Side-chain substitutions in a nanobody modelled against a GCN5-related N-acetyltransferase

The target is a GCN5-related N-acetyltransferase from Terriglobus saanensis, with the sequence: MIRRAVLGDIEAMRELATEAKEAPHWLEADYRALVEVGVSGVAEIEGVLAGFICGRVLLPGLEAELESIVVAKKYRRQGVGKALSDWLLHAIAAKEVRLEVRESNAAARSMYRAMGFEDVGLRRGYYSQPVEDAILMLRTDVSR

The starting binder is a nanobody (VHH) of 112 residues: EVQLVESGGGLVQAGGSLRLSCVASGIISDDDVLAWYRQPPGNERDWVATIGDKVTLYADSVKGRFTVSRDNAKNTLYLQMNSLEPEDTATYYCWDDDRNIWGQGTLVTVSS

Folding the sequences together gives this model.
């Protein structure tokens, strides 16, 4: 099941992020803000956290950002990442959603394109370890 | 070239049930990630359910009422919809994640 994250999920979310070398090393306070003020969801399978997604509302109903998505190694390639992303898009209900992704991350970029995200820019040297450019992507909600 | 064809949509009264089918023109297996989406009139397409090898996920709005399953021998994905509500009115699409393809959709209308 995918559900809204609650404060009790933060410990498991941090553990998943620690195991993902690409995940940000956020403080507990950062997770609290994203859970309490942002829009964050968790994928729970048989009582175990299979992944999470965090989003931030910039302008309610208008602009948002996808901040992070982490899927446990055991559950990768099972559709968890796409389901979390689609859940976020529905829950956040913004006209525009933005994200950054490593240029080399072909799998994530392909997934985001299938969701309606398009490349809109590039930020040179945005990532480290290794240094890599970020592709900036934007999705616009086109109702009717 | 793989194609997906949905069927089983129609008009049903609130509280009723429908079973949607999505037949693939190619072979599907447990390794394939398949999903159902729906598009309510005048709204964007929303995720409903996903089925992978060891994973089945549902959106909050359908939990406990909808069940996704597959019959690989028939190359078919199913969506069993119970306790239908007027808010479930939508065109339902199946999705193949690995091939990035959509079906044409089947309309479900739930009347009160």
């Amino acid at each position: 099941m995918i559900r809204r994250a609650v404060l009790g999920d933060i410990e498991a979310m941090r553990e998943l992020a620690t195991e993902a070398k690409e995940a940000p090393h956020w403080l507990e306070a950062d997770y609290r803000a994203l859970v309490e003020v942002g829009v964050s969801g968790v994928a729970e399978i048989e009582g175990v956290l299979a992944g999470f997604i965090c989003g931030r509302v910039l302008l309610p109903g208008l602009e948002a950002e996808l901040e992070s998505i982490v899927v446990a190694k055991k559950y990768r390639r099972q559709g968890v990442g796409k389901a979390l992303s689609d859940w976020l898009l529905h829950a956040i209900a913004a006209k525009e959603v933005r994200l950054e992704v490593r240029e080399s991350n072909a799998a994530a970029r392909s997934m985001y394109r299938a969701m309606g995200f398009e490349d809109v820019g590039l930020r040179r040297g945005y990532y480290s370890q290794p240094v890599e450019d970020a592709i900036l992507m934007l999705r616009t909600d086109v109702s009717r | 070239e793989v194609q997906l064809v949905e069927s089983g949509g129609g008009l049903v009264q609130a509280g009723g049930s429908l079973r949607l089918s999505c037949v693939a023109s190619g072979i599907i297996s447990d390794d394939d990630v398949l999903a159902w989406y729906r598009q309510p009139p005048g709204n964007e397409r929303d995720w409903v359910a996903t089925i992978g090898d060891k994973v089945t996920l549902y959106a909050d709005s359908v939990k406990g009422r909808f069940t996704v399953s597959r019959d690989n021998a028939k190359n078919t994905l199913y969506l069993q919809m119970n306790s239908l509500e007027p808010e479930d009115t939508a065109t339902y699409y199946c999705w193949d994640d690995d091939r990035n393809i959509w079906g044409q959709g089947t309309l479900v209308t739930v009347s009160s």

Residues are numbered sequentially along each chain, without an antibody numbering scheme. All structures and binding effects described here are computed, and none is measured.

The site combines the target's strand residues M1, I2 and I45, a loop spanning K74 to G79, and the helix that follows. The binder's CDR2 lies across the strands and loop. Its framework meets the helix, where Y37 hydrogen-bonds to target K82 and D86, D46 hydrogen-bonds to target H90, and W47 rests against target I2, A83 and D86. Binder E44 forms a salt bridge with target R139, and W95 in CDR3 lies against target K82.

The first mutant combines G52V, V55L and T56I in CDR2. Binder G52 grazes target Q78 and T56 grazes target M1, while V55 nestles among target I45, Y75, Q78 and V80. With these installed, the binder is predicted to be far inferior, and the starting design stays. No reliable binding geometry emerges. Added bulk may crowd the loop, but the three effects cannot be separated here.

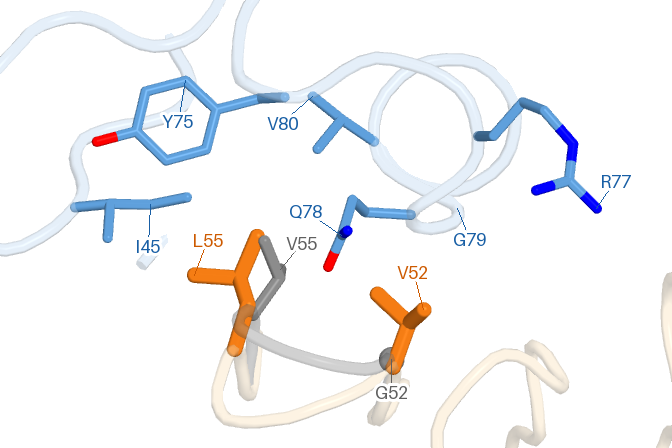
Binder V55L and G52V are laid onto the earlier design's pose near target I45, Y75, Q78 and V80, with old side chains gray, new ones orange and target residues blue. Dashes in these pictures mark polar contacts in a single prediction; the discussion ignores those that don't recur across predictions.

The next mutant, V55K, changes only the valine that sits among those four target residues. The calculation flags a possible large loss of affinity, and the valine is retained. The complex cannot be placed with confidence, plausibly because a long, charged side chain is costly to bury in a mostly nonpolar hollow.

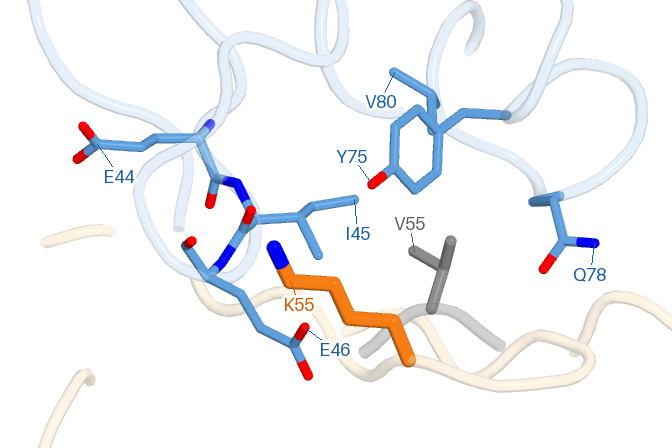
Binder V55K is overlaid on the earlier design's pose beside target I45, Y75, Q78 and V80.

K54I replaces the neighboring CDR2 lysine, whose backbone hydrogen-bonds to target Q78. In the model this substitution seems favorable to binding, and the mutant becomes the best design so far. I54 preserves the backbone bond and adds packing against target K74, Y75 and Q78. A branched hydrocarbon probably suits the tyrosine ring and the aliphatic stems of the other two residues.

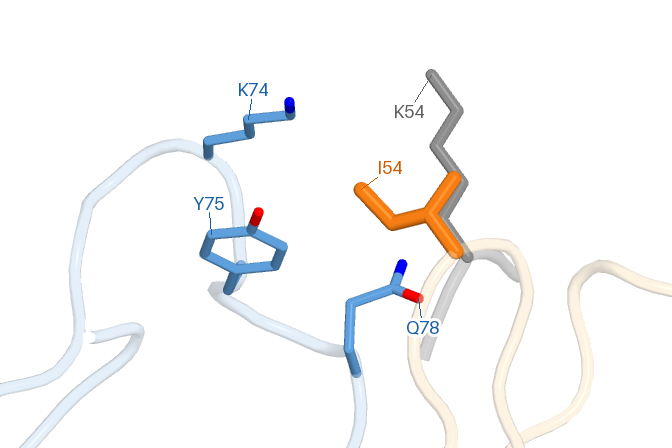
Binder K54I is shown with target K74, Y75 and Q78.

N100F puts an aromatic ring in CDR3, where the asparagine has no persistent contact with the target. Per the model, it probably leaves recognition about as it was, and it is not carried forward. F100 reaches target S110, and binder W95 gains a contact with target A114, but this extra packing brings no clear benefit.

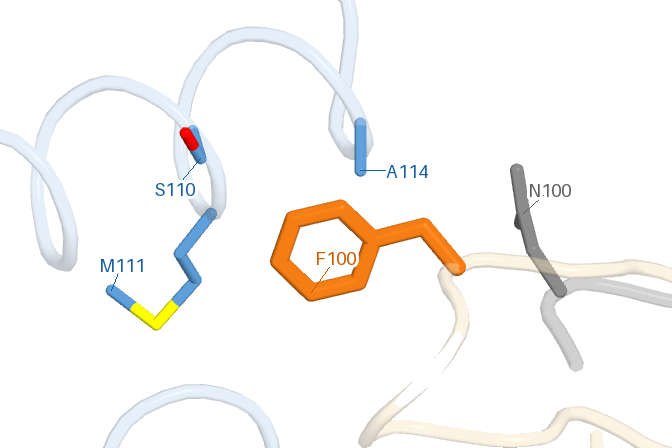
Binder N100F is shown with target S110, M111 and A114.

V33Y, L57F and A59L are introduced together. V33 in CDR1 leans on target Q78; in CDR2, L57 fits against target M1, I2, I45 and V80, and A59 brushes target I2. The resulting binder is expected to prove much poorer and is set aside. It has no dependable modelled orientation. Larger side chains may overfill occupied space, though no single substitution can be blamed.

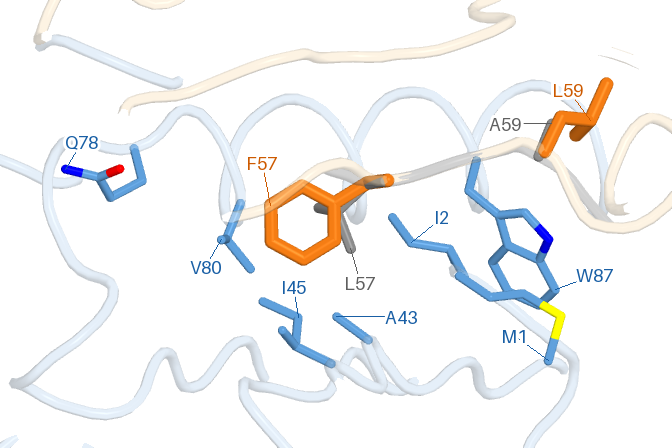
Binder L57F and A59L are laid onto the earlier design's pose near target M1, I2, I45, V80 and W87.

V33Q alone exchanges the CDR1 valine beside target Q78 for glutamine. The prediction warns of a large affinity loss, so valine stays. With no trustworthy complex to inspect, one can only infer that a longer, polar side chain fits poorly against this target loop.

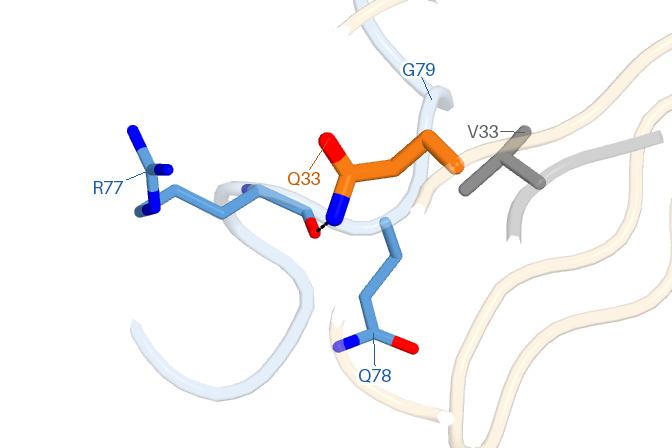
Binder V33Q is shown with target R77, Q78 and G79.

T56I is now tried by itself, at the CDR2 position that only grazes target M1. Placed in the best design so far, it seems inconsequential for predicted binding and is not kept. Isoleucine makes the same faint contact. This suggests that the first mutant's setback comes from G52V, V55L or the combination.

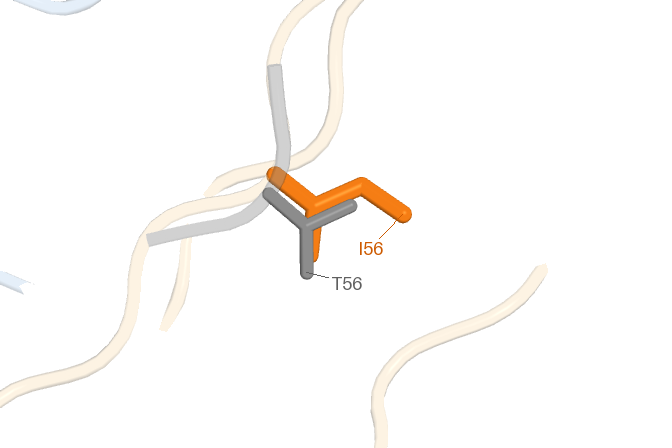
Binder T56I is shown, with no target residue near enough to draw.

Another mutant combines V33F, L57W and D97Y. Binder V33 contacts target Q78, L57 covers target M1, I2, I45 and V80, and D97 in CDR3 just reaches target K82. According to the model, the set probably impairs recognition severely, and it is discarded. No convincing complex forms. Aromatic rings at binder positions 33 and 57 again suggest crowding, but neither is isolated, and D97Y may contribute.

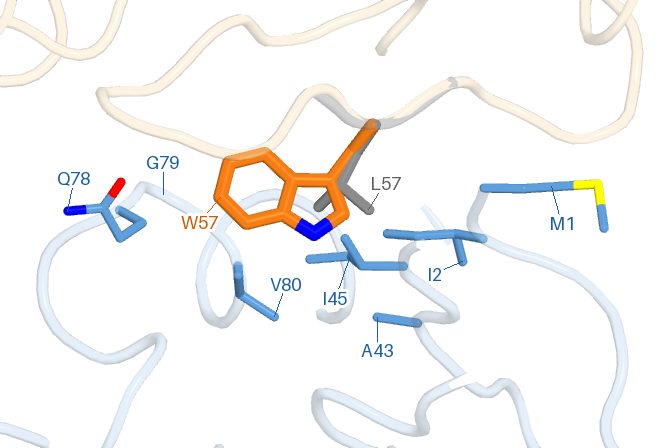
Binder L57W is overlaid on the earlier design's pose among target M1, I2, A43, I45 and V80.

Y58S removes a ring from CDR2, at a residue joined to target I2 by a hydrogen bond between backbones. With serine installed, the binder is predicted to be superior, and Y58S joins K54I in the best design so far. The backbone bond persists, binder L57 gains target A43, and binder D60 gains target M1, although binder E44 loses a salt bridge to target R144. The smaller side chain may let this segment settle more closely against the target's strands.

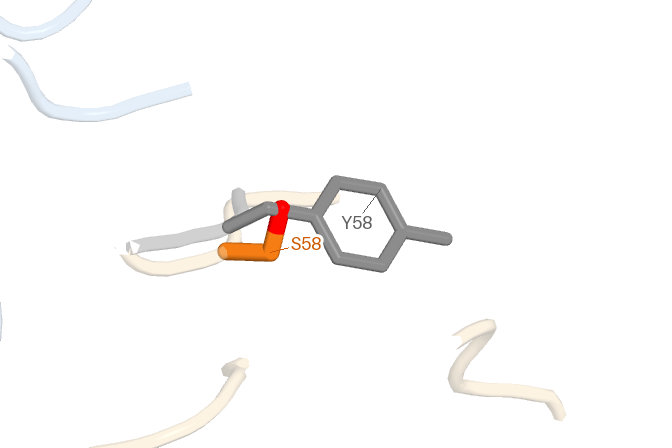
Binder Y58S is shown, with no target residue within drawing range.

L57R replaces the leucine now surrounded by target M1, I2, A43, I45 and V80. The calculation signals a possible steep drop in affinity, and leucine is retained. The mutant's placement is uncertain. All five neighbors are nonpolar, so arginine would likely shed water without finding a partner for its charge.

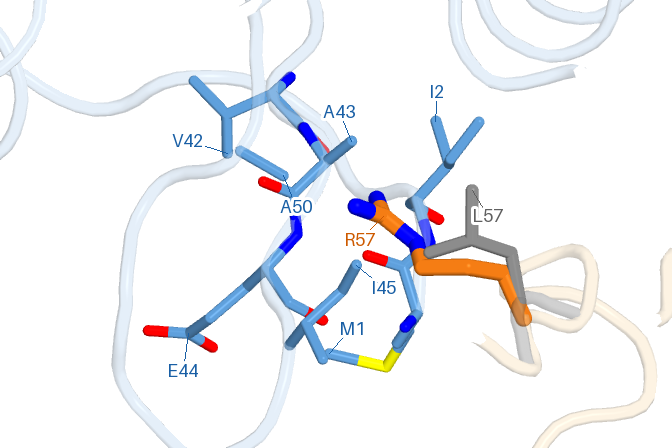
Binder L57R is laid onto the earlier design's pose near target M1, I2, A43 and I45.

D53L alters a CDR2 aspartate held to target Q78 by a backbone hydrogen bond. It appears unfavorable to modelled binding and is dropped. Leucine keeps that bond but adds no packing, and binder D60 loses its contact with target M1. Aspartate may help shape or solvate the turn, though the local contacts do not settle the cause.

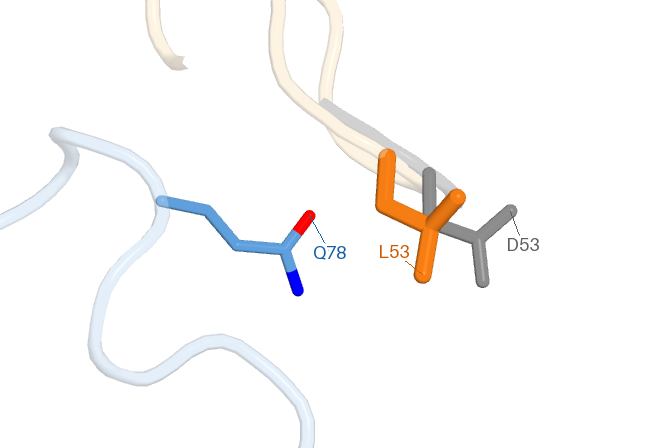
Binder D53L is shown with target Q78.

I54P replaces the isoleucine that lies against target K74, Y75 and Q78 and shares a backbone bond with the last. Per the model, recognition is probably greatly impaired, so isoleucine stays. No reliable arrangement of the two proteins is found. Proline restricts the backbone and lacks an amide hydrogen, and either property could disrupt this turn.

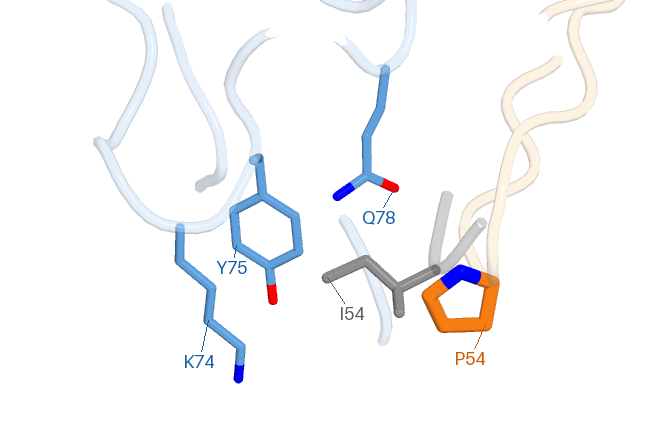
Binder I54P is shown with target K74, Y75 and Q78.

D97E lengthens the acidic CDR3 residue that skims target K82. The binder is expected to prove about equivalent, and aspartate is kept. E97 makes only glancing contact with target G79 and K82, so the extra reach apparently yields no steady salt bridge.

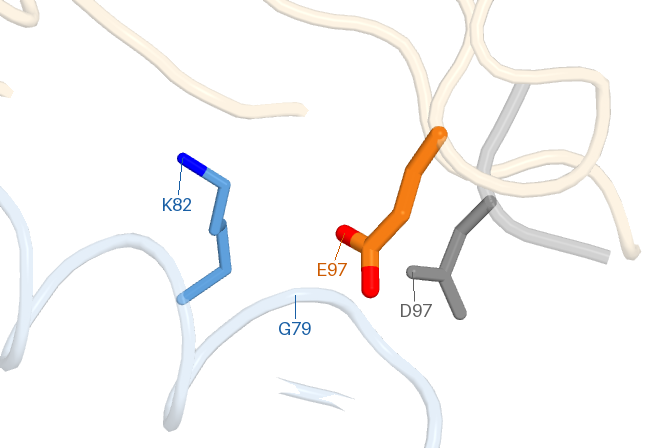
Binder D97E is shown with target G79 and K82.

T50S, G52S and I54H change CDR2 together. Binder T50 rests on target G79, G52 grazes target Q78, and I54 covers target K74, Y75 and Q78. The model flags a possible major loss of affinity, and none is adopted. The binding geometry is unresolved. Lost nonpolar surface or crowding at the former glycine could be responsible, but the effects are entangled.

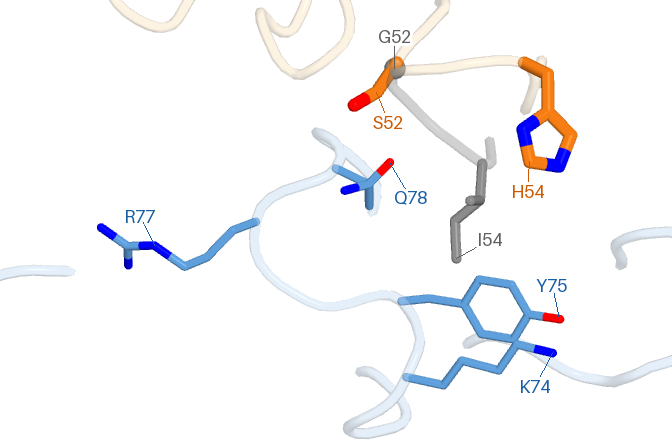
Binder I54H and G52S are overlaid on the earlier design's pose beside target K74, Y75, R77 and Q78.

T56P returns to the threonine at the fringe of target M1. In the best design so far, it seems highly unfavorable to predicted binding and is rejected. No credible complex results. Since isoleucine is tolerated here, the likely problem is proline's effect on the backbone between the well-packed binder residues V55 and L57.

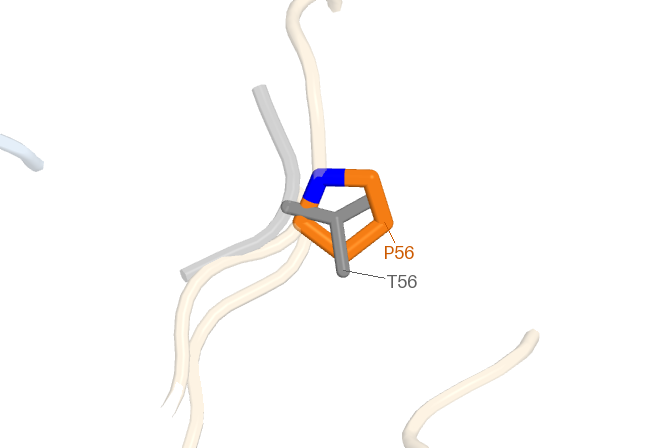
Binder T56P is laid onto the earlier design's pose, with no target residue close enough to draw.

V33P, A59W and N100F place a substitution in each CDR. Beforehand, binder V33 leans on target Q78, while A59 and N100 only brush target I2 and A114, respectively. Per the model, the combination probably enhances recognition greatly, and it becomes the best design so far. P33 keeps the contact with target Q78, W59 lies against target H90, and F100 spreads over target S110, M111 and A114. The aromatic rings plausibly widen the interface while proline stiffens CDR1. Credit cannot be assigned to any one of them, and N100F alone makes little difference in an earlier background.

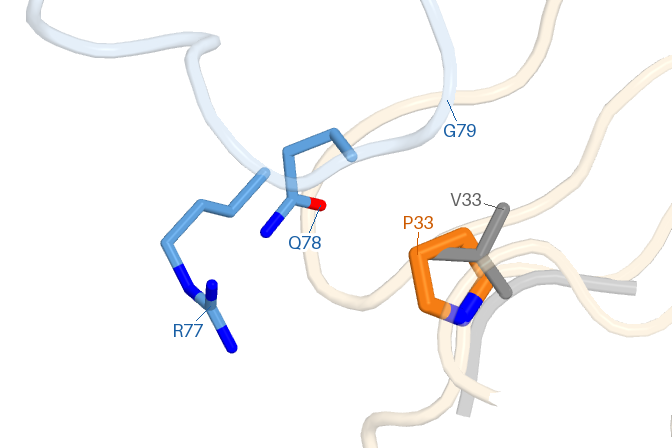
Binder V33P is shown with target R77, Q78 and G79.

P33G strips away the new proline ring beside target Q78. With glycine installed, the binder is predicted to be far inferior, and proline remains. G33 scarcely reaches target Q78 and G79, and binder I54 also loses its packing against target Q78. Taken with V33Q, this suggests that the position needs a compact nonpolar side chain, although it does not show that proline surpasses valine.

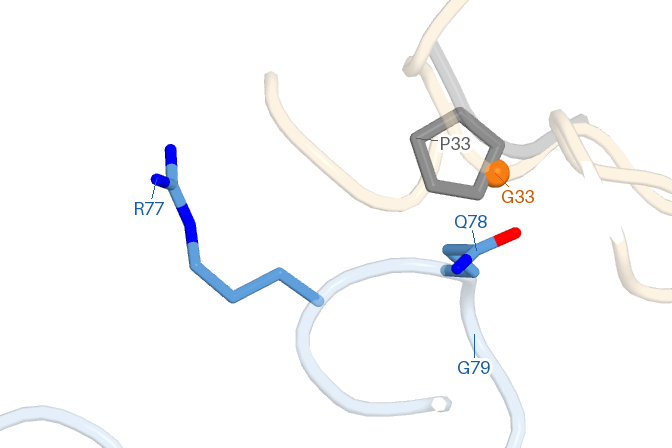
Binder P33G is shown with target R77, Q78 and G79.

S58N replaces the serine whose backbone pairs with that of target I2. The calculation indicates that affinity may be unchanged, and serine is kept. Asparagine preserves the hydrogen bond, consistent with a position that works through its main chain and accommodates either small polar residue better than tyrosine.

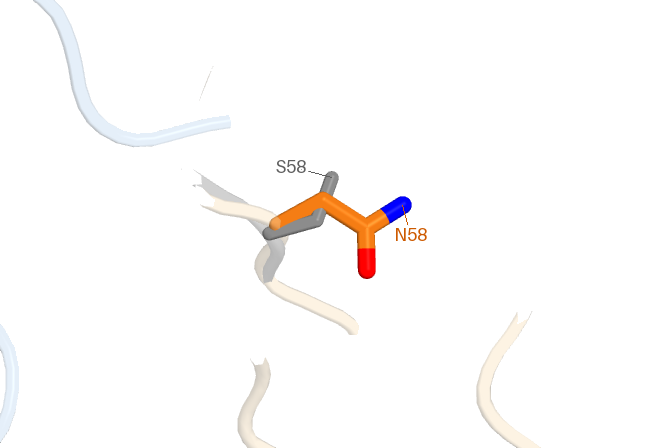
Binder S58N is shown, with no target residue near enough to include.

The best design overall carries V33P, K54I, Y58S, A59W and N100F. It is predicted to bind far better than the starting design, and its interface is modelled with confidence. Its sequence is: EVQLVESGGGLVQAGGSLRLSCVASGIISDDDPLAWYRQPPGNERDWVATIGDIVTLSWDSVKGRFTVSRDNAKNTLYLQMNSLEPEDTATYYCWDDDRFIWGQGTLVTVSS

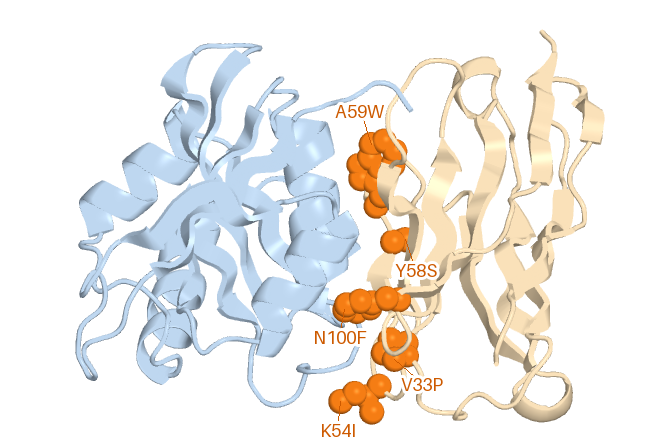
The whole final complex is shown with the target pale blue, the binder pale orange and the side chains that differ from the start as orange spheres.

Against this target, the predictions favor a closely fitted nonpolar CDR2: I54 against target K74, Y75 and Q78, V55 in the hollow by target I45 and V80, and L57 on the patch around target M1, I2 and A43. Backbone hydrogen bonds to target Q78 and I2 flank this core, with aspartate preferred to leucine at binder position 53 and a small polar residue preferred at 58. Position 33 is best served by a compact side chain such as proline or valine. Aromatic residues at 59 and 100, reaching target H90 and the helix from S110 to A114, are favored in combination with P33. Binder Y37, E44, D46, W47 and W95 supply further contacts, though their importance is untested.

The predictions argue against positive charge at binder positions 55 and 57, proline at 54 and 56, and glutamine or glycine at 33. Replacing G52, or placing aromatic rings at 33 and 57, also looks risky, on the weaker evidence of combined substitutions.